# Nanobody design review: an HNH domain-containing protein

The target is an HNH domain-containing protein from Candidatus Edwardsbacteria, and the sequence shown may be one domain of it.

Target sequence: MFFSEQTLKKAWARAEGKCESTKVVDGRKVPCSRGLHWDKHGMLHEPEGWLARHRVQLANGIIDIAANCEVVCRECHRQATLETG

Starting nanobody: EVQLVESGGGTVQPGGSLRLSCEVSGTGIIIDLMGWDRQAPGKQRELVATIMIDGKIDYADSVKGRFAISRDKDKNTVYLEMNNLKPEDTAVYYCDVYYASLRLGRSVFSWGQGTQVTVSS

Folding the sequences together gives this model.
């Protein structure tokens, strides 16, 4: 588990039920904003399913705070690139 | 690097059963979700079943009641028990893993090489 239930709930409140990732449209990065449902966490065959994504990773694992927890739809997860950041 | 090793595929008659296994190995990874996709010839790849590390399970409607996903709590191994198999279940089945890579510094979906399941007389 990347994040605790408490962290997931805080991140979800910040996300307001929408995917927080970006996608490329006409050469620009724009917000995805796909509508999601809390109850569909981990339900990736559902159009409103989502997973948590981390922003910062430390040697002892993932920092369990809402600022590090990104609410992201399946499509944005599967489009991840191998770019070094 | 993550390595995924699928096994358990084969040919069975309609109504038959198979059990797929996938062992996920690698250093510097933190797994969040494991699962199975499948792709039949000429069709789009579809998600079959997933299990989160905390035990939450999700199935595609086409397999509910016939397939059961599980994992070994002590190892990063995921299973798919397939019962009452039908010709439309014929496909290459891929093991999936969603994990954080310490080396890459991000979350990654990876798939194995796949195992063939054929349901025919």
């Amino acid at each position: 588990m990347f994040f605790s239930e408490q962290t997931l709930k805080k991140a979800w409140a910040r996300a307001e039920g929408k995917c927080e990732s970006t996608k490329v449209v006409d050469g620009r990065k724009v917000p995805c904003s796909r509508g999601l449902h809390w109850d569909k966490h981990g339900m990736l065959h559902e159009p409103e399913g989502w997973l948590a994504r981390h922003r910062v990773q430390l040697a002892n694992g993932i920092i369990d705070i809402a600022a590090n927890c990104e609410v992201v739809c399946r499509e944005c997860h599967r489009q991840a690139t191998l770019e070094t950041g | 690097e993550v390595q995924l090793v699928e096994s358990g595929g084969g040919t069975v008659q309609p109504g038959g059963s198979l059990r797929l296994s996938c062992e996920v190995s690698g250093t510097g990874i933190i797994i969040d979700l494991m699962g199975w996709d499948r792709q039949a010839p000429g069709k789009q790849r579809e998600l079959v079943a997933t299990i989160m590390i905390d035990g939450k399970i999700d199935y595609a409607d086409s397999v509910k009641g016939r397939f059961a996903i599980s994992r070994d709590k002590d190892k990063n191994t995921v299973y798919l028990e397939m019962n009452n198999l039908k010709p439309e279940d014929t496909a290459v089945y891929y093991c999936d893993v969603y994990y954080a890579s310490l080396r890459l510094g991000r979350s990654v979906f990876s798939w194995g090489q796949g195992t063939q399941v054929t349901v025919s007389s």

Every structure and every outcome below is a structure prediction model's opinion of the interface, and none was measured in a laboratory.

## 1. D32E, Y59L and D96E

Binder residues are numbered sequentially along the chain, not by an antibody scheme. The first candidate changes three positions of the starting design. In CDR1, D32 rests against the target's F2. In CDR2, Y59 only grazes the target's H45. In CDR3, D96 has no steady contact.

This candidate ranks higher than the starting design, so all three substitutions carry forward as the new baseline. E32 now touches the target's M1 and F2, and its side chain hydrogen-bonds to the backbone of F2. L59 still only grazes H45, and E96 remains without a steady partner. Glutamate keeps aspartate's charge on a longer side chain, which may help position 32 reach F2, but the three changes came together and none can be credited alone.

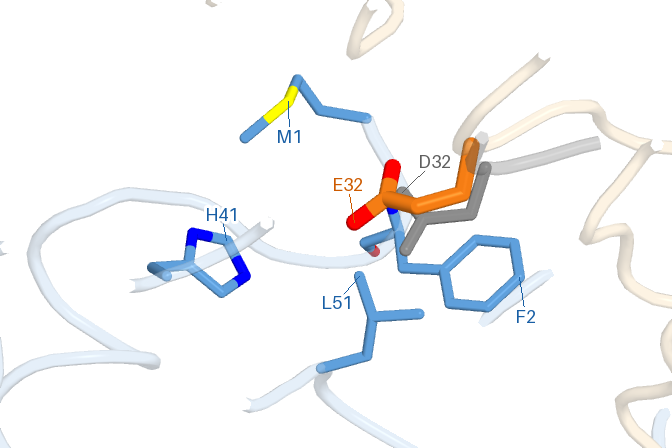
Close-up of D32E, with the old side chain in gray, the new one in orange and the target's M1, F2, H41 and L51 in blue. Only one of the repeated predictions is pictured each time, with dashes for its possible hydrogen bonds; a bond that most other predictions lack is treated as absent in the text.

## 2. K56I and D58W

Both substitutions fall in CDR2. K56 hydrogen-bonds to the backbone of the target's D39 and H41 and lies against M43. D58 touches the target's M43 and H45, hydrogen-bonds to H45 and to the backbone of L44 and H45, and sits near the like-charged E46.

Predicted binding is sharply reduced, and the baseline stands. The model no longer places the binder with confidence, so no new contacts can be read. Both changes swap a charged, hydrogen-bonding side chain for a nonpolar or mostly nonpolar one, a likely cost here, though the pair cannot be separated.

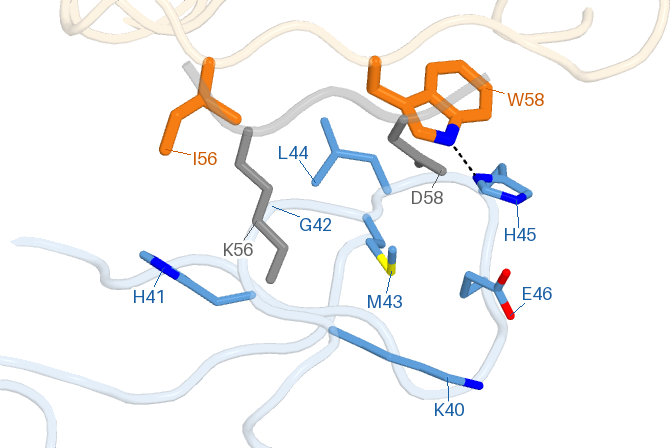
Close-up of K56I and D58W, with the target's K40, H41, G42, M43, L44, H45 and E46.

## 3. L33P and D54W

L33 in CDR1 sits against the target's L51, and D54 in CDR2 sits against the target's M1. This candidate replaces both.

The pair is predicted to be very harmful, and the baseline is unchanged. The modelled pose loses its confidence, leaving no contacts to compare. Proline restricts the backbone and may disturb CDR1, but D54W could equally be at fault.

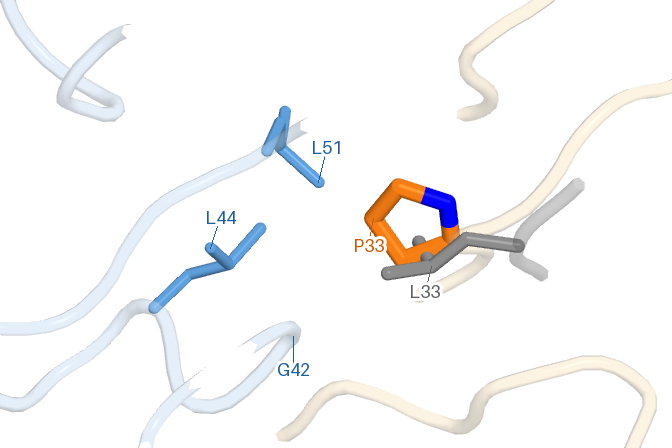
Close-up of L33P, with the target's G42, L44 and L51.

## 4. K56R and F109L

K56 in CDR2 holds the backbone of the target's D39 and H41 and touches M43. F109, in CDR3, lies against the target's L51 and H77.

This candidate ranks far higher, and both substitutions join the baseline. R56 hydrogen-bonds to the side chain and backbone of the target's H41 and also rests against it, while the bond to D39 is gone. L109 now touches H77 and T81. Elsewhere, E96 forms a salt bridge with the target's R78 and L102 settles against I62, while I30 lets go of F2. Arginine keeps lysine's positive charge and has more hydrogen-bonding groups, which may suit H41. How the gain divides between the two changes is unknown.

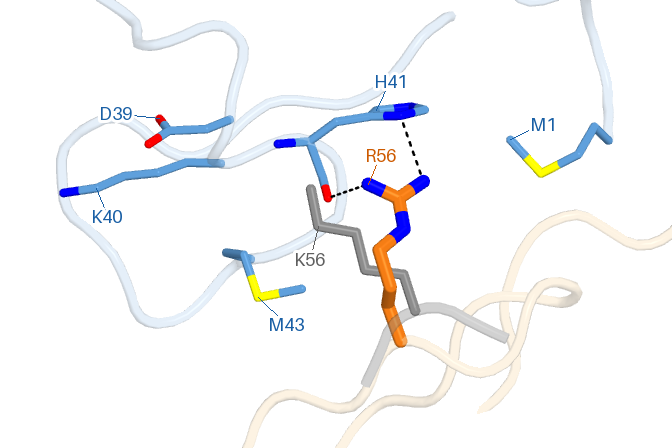
Close-up of K56R, with the target's M1, D39, K40, H41 and M43.

## 5. L33I and R56G

L33, in CDR1, touches the target's L51. R56, in CDR2, hydrogen-bonds to the side chain and backbone of the target's H41.

Predicted affinity decreases greatly, and the baseline is kept. No trustworthy interface remains in the model. Glycine has no side chain with which to replace arginine's contacts, the more obvious loss, since isoleucine is still nonpolar. Even so, L33I is not cleared.

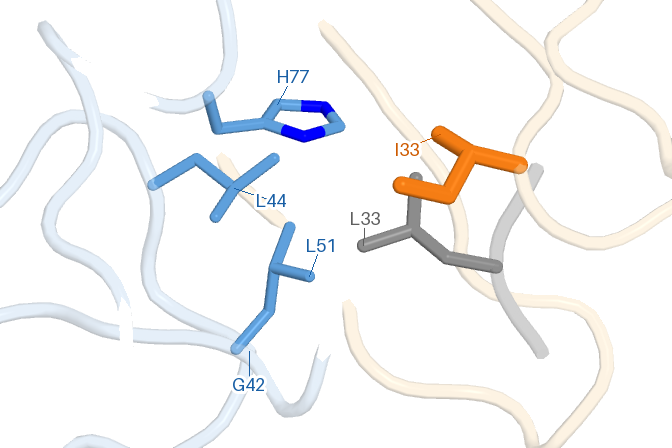
Close-up of L33I, with the target's G42, L44, L51 and H77.

## 6. I57T, L102G and G105T

I57 in CDR2 makes slight contact with the target's M43. In CDR3, L102 lies against the target's I62, and G105 passes close to G61 and I62.

The candidate ranks far lower, and the baseline holds. The model cannot settle on a placement. L102G removes the nonpolar side chain that met I62, a plausible contributor, but the other two changes may matter as well.

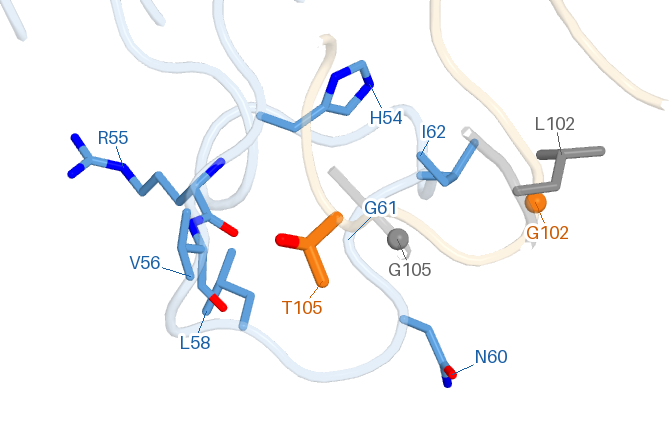
L102G and G105T laid onto the earlier design's pose, with the target's H54, R55, V56, L58, N60, G61 and I62.

## 7. E96D and S107T

Both positions are in CDR3. E96 forms a salt bridge with the target's R78. S107 touches the target's F2 and hydrogen-bonds to the side chain and backbone of H54.

These substitutions, though chemically mild, are together predicted to diminish binding severely. The baseline remains, and the model offers no dependable pose. Aspartate is shorter than glutamate and threonine bulkier than serine, so fit rather than charge or polarity may be the problem. Which change matters more is unresolved.

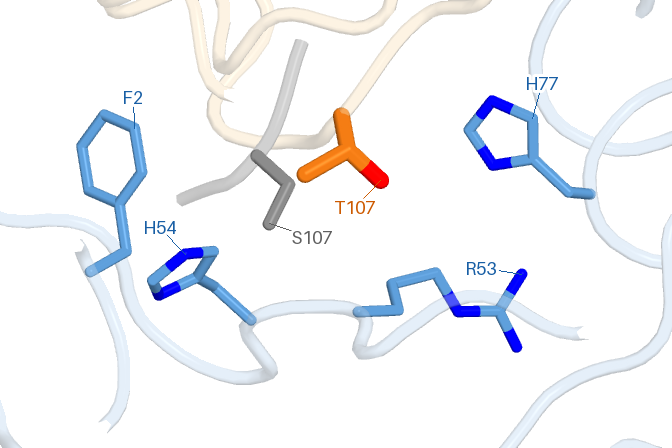
Close-up of S107T, with the target's F2, R53, H54 and H77.

## 8. E32F, I57W and S107V

E32 in CDR1 touches the target's M1 and F2 and hydrogen-bonds to the backbone of F2. I57 in CDR2 brushes M43. S107 in CDR3 touches F2 and hydrogen-bonds to H54.

The result is a much lower predicted ranking, with no confident interface to inspect, so nothing carries forward. Phenylalanine and valine cannot supply the side-chain hydrogen bonds that E32 and S107 made, which may explain part of the drop. The role of I57W is unclear.

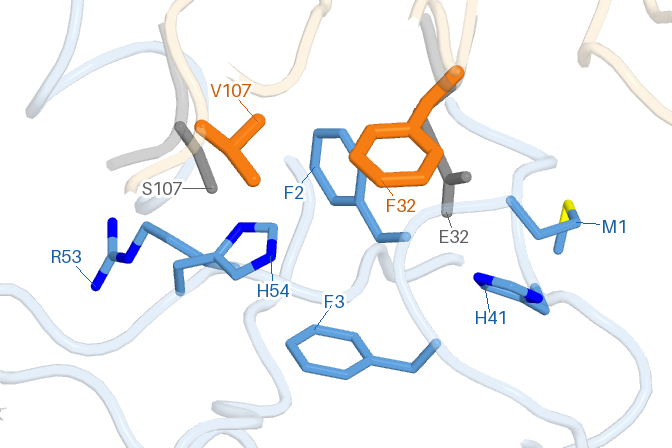
E32F and S107V laid onto the earlier design's pose, with the target's M1, F2, F3, H41, R53 and H54.

## 9. E32D, A100F and R106P

E32 in CDR1 contacts the target's M1 and F2. In CDR3, A100 also rests against F2, while R106 comes only marginally near H54 and I62.

This combination is predicted to be strongly harmful, and the baseline stays put. The binding pose becomes uncertain. D32 was present in the starting design, which did have a readable interface, so the two CDR3 changes deserve suspicion: phenylalanine is far larger than alanine, and proline is rigid. The candidate does not isolate either.

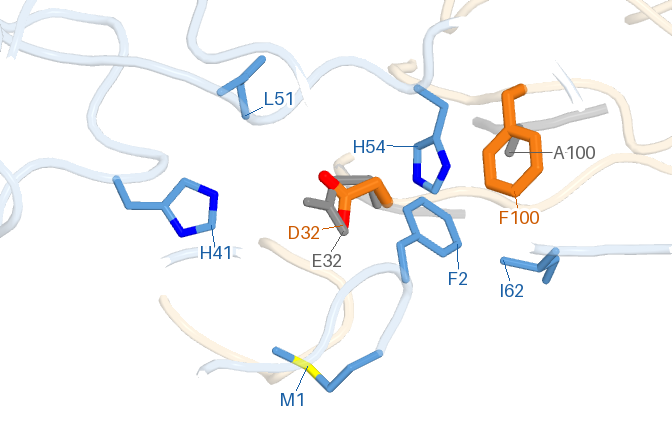
Close-up of E32D and A100F, with the target's M1, F2, H41, L51, H54 and I62.

## 10. L59Q and Y99F

L59 in CDR2 just reaches the target's H45, and Y99 in CDR3 just reaches F2. Both are replaced here.

Predicted binding is essentially unchanged, and the baseline is retained. Q59 and F99 keep the same marginal contacts. Nearby, A60 gains a backbone hydrogen bond to H45, D58 sits close to the like-charged E46, and R56 no longer rests against H41. Such light contacts probably leave room for different side chains.

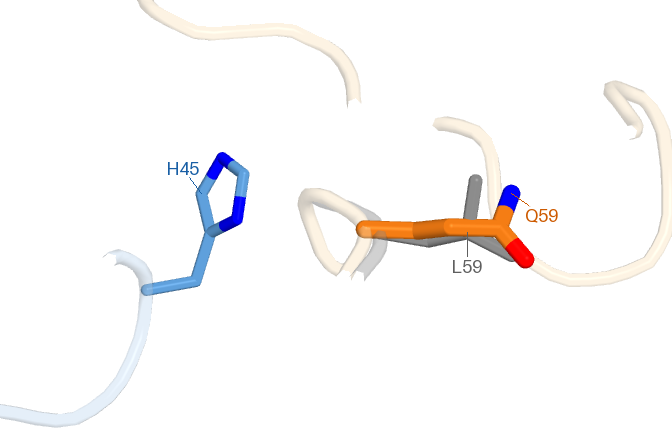
Close-up of L59Q, with the target's H45.

## 11. Y99R and S107N

In CDR3, Y99 lightly touches the target's F2, while S107 both touches F2 and hydrogen-bonds to H54.

Predicted affinity falls steeply, and the baseline does not move. The model gives no reliable account of either new residue. Asparagine is polar like serine but larger, so crowding at 107 is one possible reason. Y99R adds a positive charge and may share the blame.

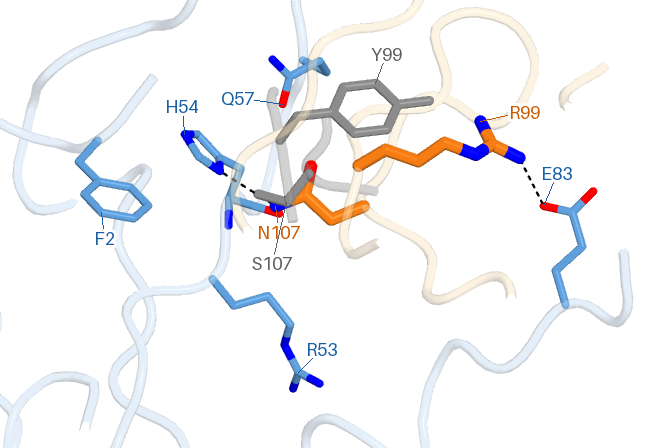
Close-up of Y99R and S107N, with the target's F2, R53, H54, Q57 and E83.

## 12. D58E, L59Y and E96M

In CDR2, D58 touches the target's M43 and H45 and hydrogen-bonds to H45 and to the backbone of L44 and H45; its neighbor L59 grazes H45. In CDR3, E96 forms a salt bridge with R78.

The candidate ranks far below the baseline, which stays in place. Its pose is too uncertain to yield contacts. Methionine has no charge to pair with R78, a likely loss. D58E keeps the charge but lengthens the side chain, and its share cannot be determined.

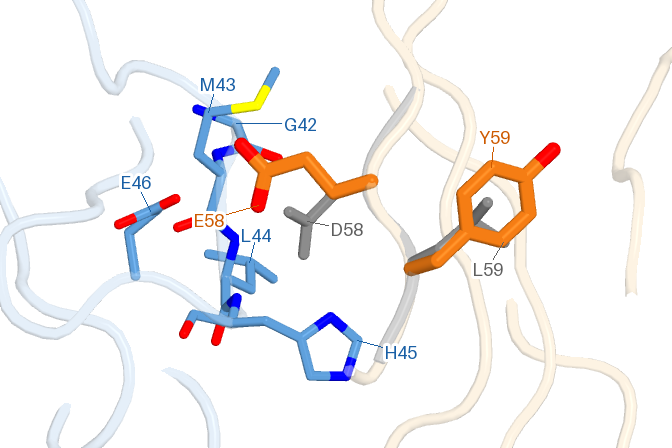
D58E and L59Y laid onto the earlier design's pose, with the target's G42, M43, L44, H45 and E46.

## 13. E32D, L59Y and L109H

E32 in CDR1 contacts the target's M1 and F2, L59 in CDR2 grazes H45, and L109 in CDR3 lies against H77 and T81.

Together these are predicted to be severely harmful, and the baseline persists. The modelled interface is lost. D32 and Y59 both restore residues from the starting design, so L109H is the natural suspect: histidine is more polar than leucine. That remains an inference, because the surroundings have changed since the start.

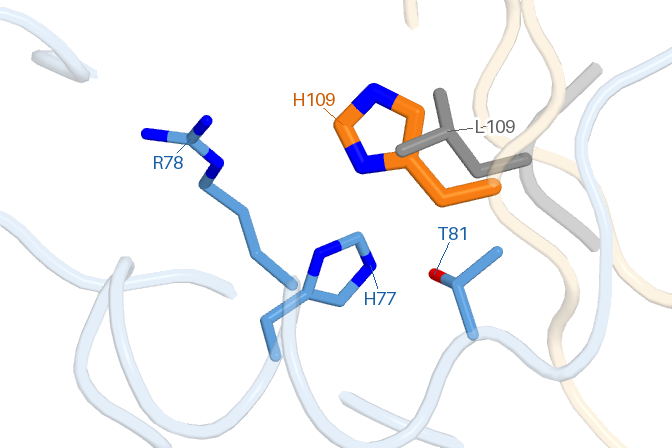
Close-up of L109H, with the target's H77, R78 and T81.

## 14. E32W and S107Y

E32 in CDR1 hydrogen-bonds to the backbone of the target's F2 and touches M1. S107 in CDR3 touches F2 and hydrogen-bonds to H54.

Predicted binding drops heavily, and the baseline is not replaced. The model cannot position this binder convincingly. Both newcomers are large aromatics, probably too bulky for the space the smaller residues occupy, though either alone might be enough.

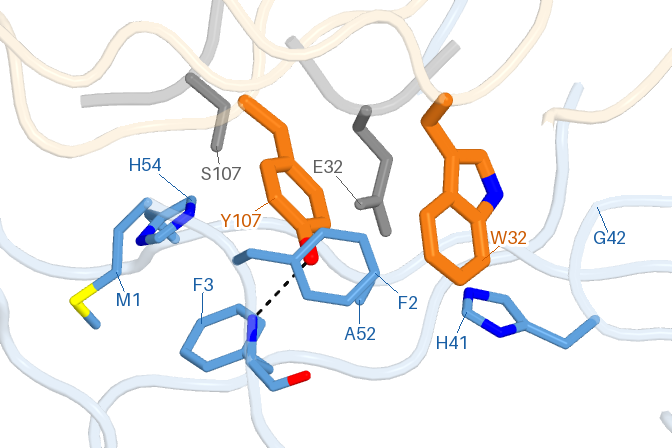
Close-up of E32W and S107Y, with the target's M1, F2, F3, H41, G42, A52 and H54.

## 15. G105V and L109V

Both changes are in CDR3. G105 passes near the target's G61 and I62, and L109 rests against H77 and T81.

This pair is predicted to diminish binding by a wide margin, so the baseline continues. No confident contacts survive. Valine is nonpolar like leucine but shorter, and may fill the space at 109 less well; it is also bulkier than glycine at 105. The two effects are not separated.

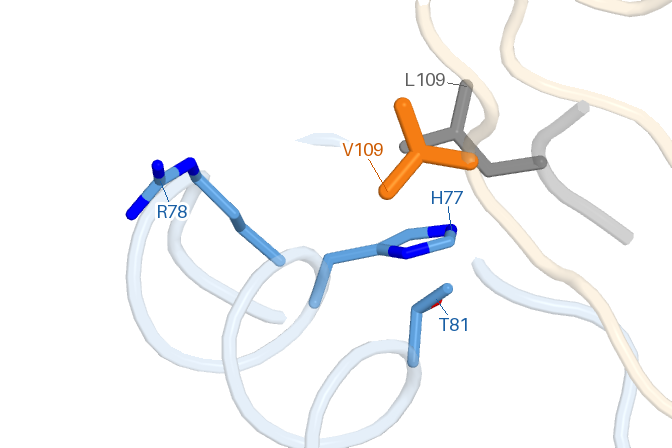
Close-up of L109V, with the target's H77, R78 and T81.

## 16. E32K and M52F

E32 in CDR1 touches the target's M1 and F2 and hydrogen-bonds to the backbone of F2. M52 in CDR2 sits against G42 and L51.

The candidate ranks very much lower, and the baseline is untouched. Its placement on the target is unsettled. E32K reverses the charge beside F2, a plausible fault, but M52F adds a rigid aromatic ring and could also contribute.

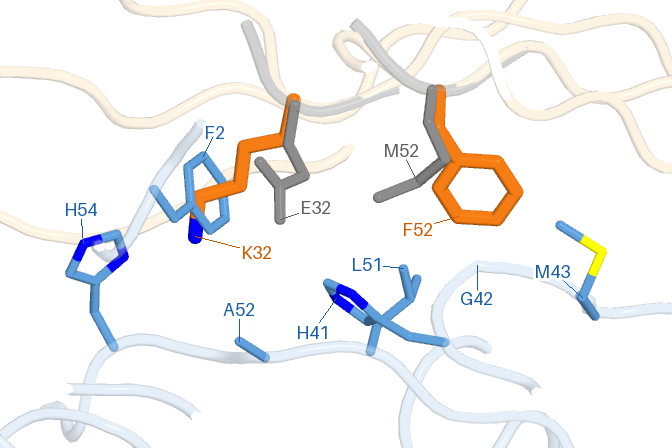
E32K and M52F laid onto the earlier design's pose, with the target's F2, H41, G42, M43, L51, A52 and H54.

## 17. S101D and L102V

In CDR3, S101 makes marginal contact with the target's I62, and its neighbor L102 lies against the same residue.

Predicted binding is improved, and both substitutions enter the baseline. V102 still rests against I62, and D101 still only skims it. Valine preserves the nonpolar match, but the listed contacts hardly change and do not explain the gain.

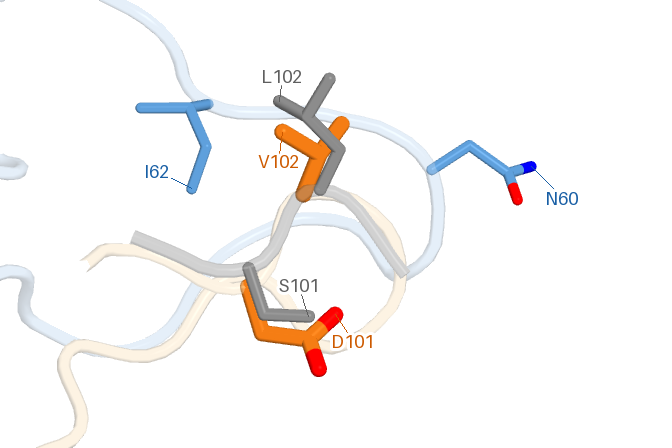
Close-up of S101D and L102V, with the target's N60 and I62.

## 18. A100P and V102R

A100 in CDR3 rests against the target's F2, and V102 against I62. This candidate substitutes both.

It is predicted to be markedly harmful, and the baseline stays as it was. The model loses its confident pose. Arginine puts a charge where a nonpolar side chain met I62, a probable mismatch, while proline at 100 may disturb the loop. Their shares are unknown.

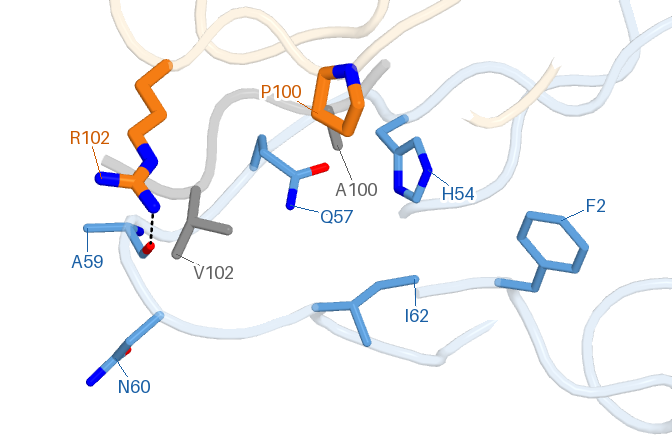
Close-up of A100P and V102R, with the target's F2, H54, Q57, A59, N60 and I62.

## The overall best

Candidate 17 is the best design overall. It carries D32E, R56 in place of K56, L59, E96, D101, V102 and L109, and it ranks far higher than the starting design, with a confident predicted interface.

Final nanobody: EVQLVESGGGTVQPGGSLRLSCEVSGTGIIIELMGWDRQAPGKQRELVATIMIDGRIDLADSVKGRFAISRDKDKNTVYLEMNNLKPEDTAVYYCEVYYADVRLGRSVLSWGQGTQVTVSS

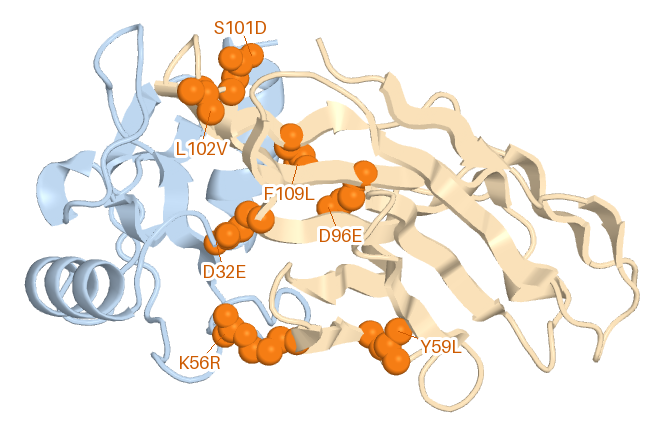
The whole final complex, with the target in pale blue, the binder in pale orange and the side chains that differ from the start as orange spheres.

## What this target wants from a binder

The predictions favor a binder that combines nonpolar contacts with a few well-placed charged and polar groups. At the target's M1 and F2, they favor glutamate at 32 and a small alanine at 100. Every replacement tried at either position appeared in a losing combination, although aspartate at 32 did serve the starting design.

Around the target's H41 to H45, arginine at 56 and aspartate at 58 supply hydrogen bonds, and M52 and L47 add nonpolar contact. Lysine at 56 is workable, but isoleucine and glycine came with heavy predicted losses. L33 meets L51, and both its replacements fell in losing pairs.

At H54, serine at 107 looks demanding: threonine, valine, asparagine and tyrosine, all larger, each accompanied a large loss. At I62, position 102 favors a nonpolar side chain, leucine or valine, over glycine or arginine. Near H77 and T81, leucine at 109 is preferred, and valine and histidine are best avoided. R78 is met by acids at 37 and 96; at 96, glutamate looks better than aspartate or methionine. D37 and Y98, which also reaches L51 and H77, were never varied, so their importance is only suggested by their contacts.

Position 59 is more forgiving, and Y99 tolerates phenylalanine. The main cautions are bulk at 100 and 107, lost or reversed charge at 32, 56 and 96, and proline in the CDR loops. Most losses involved several substitutions at once, so these remain patterns to test singly.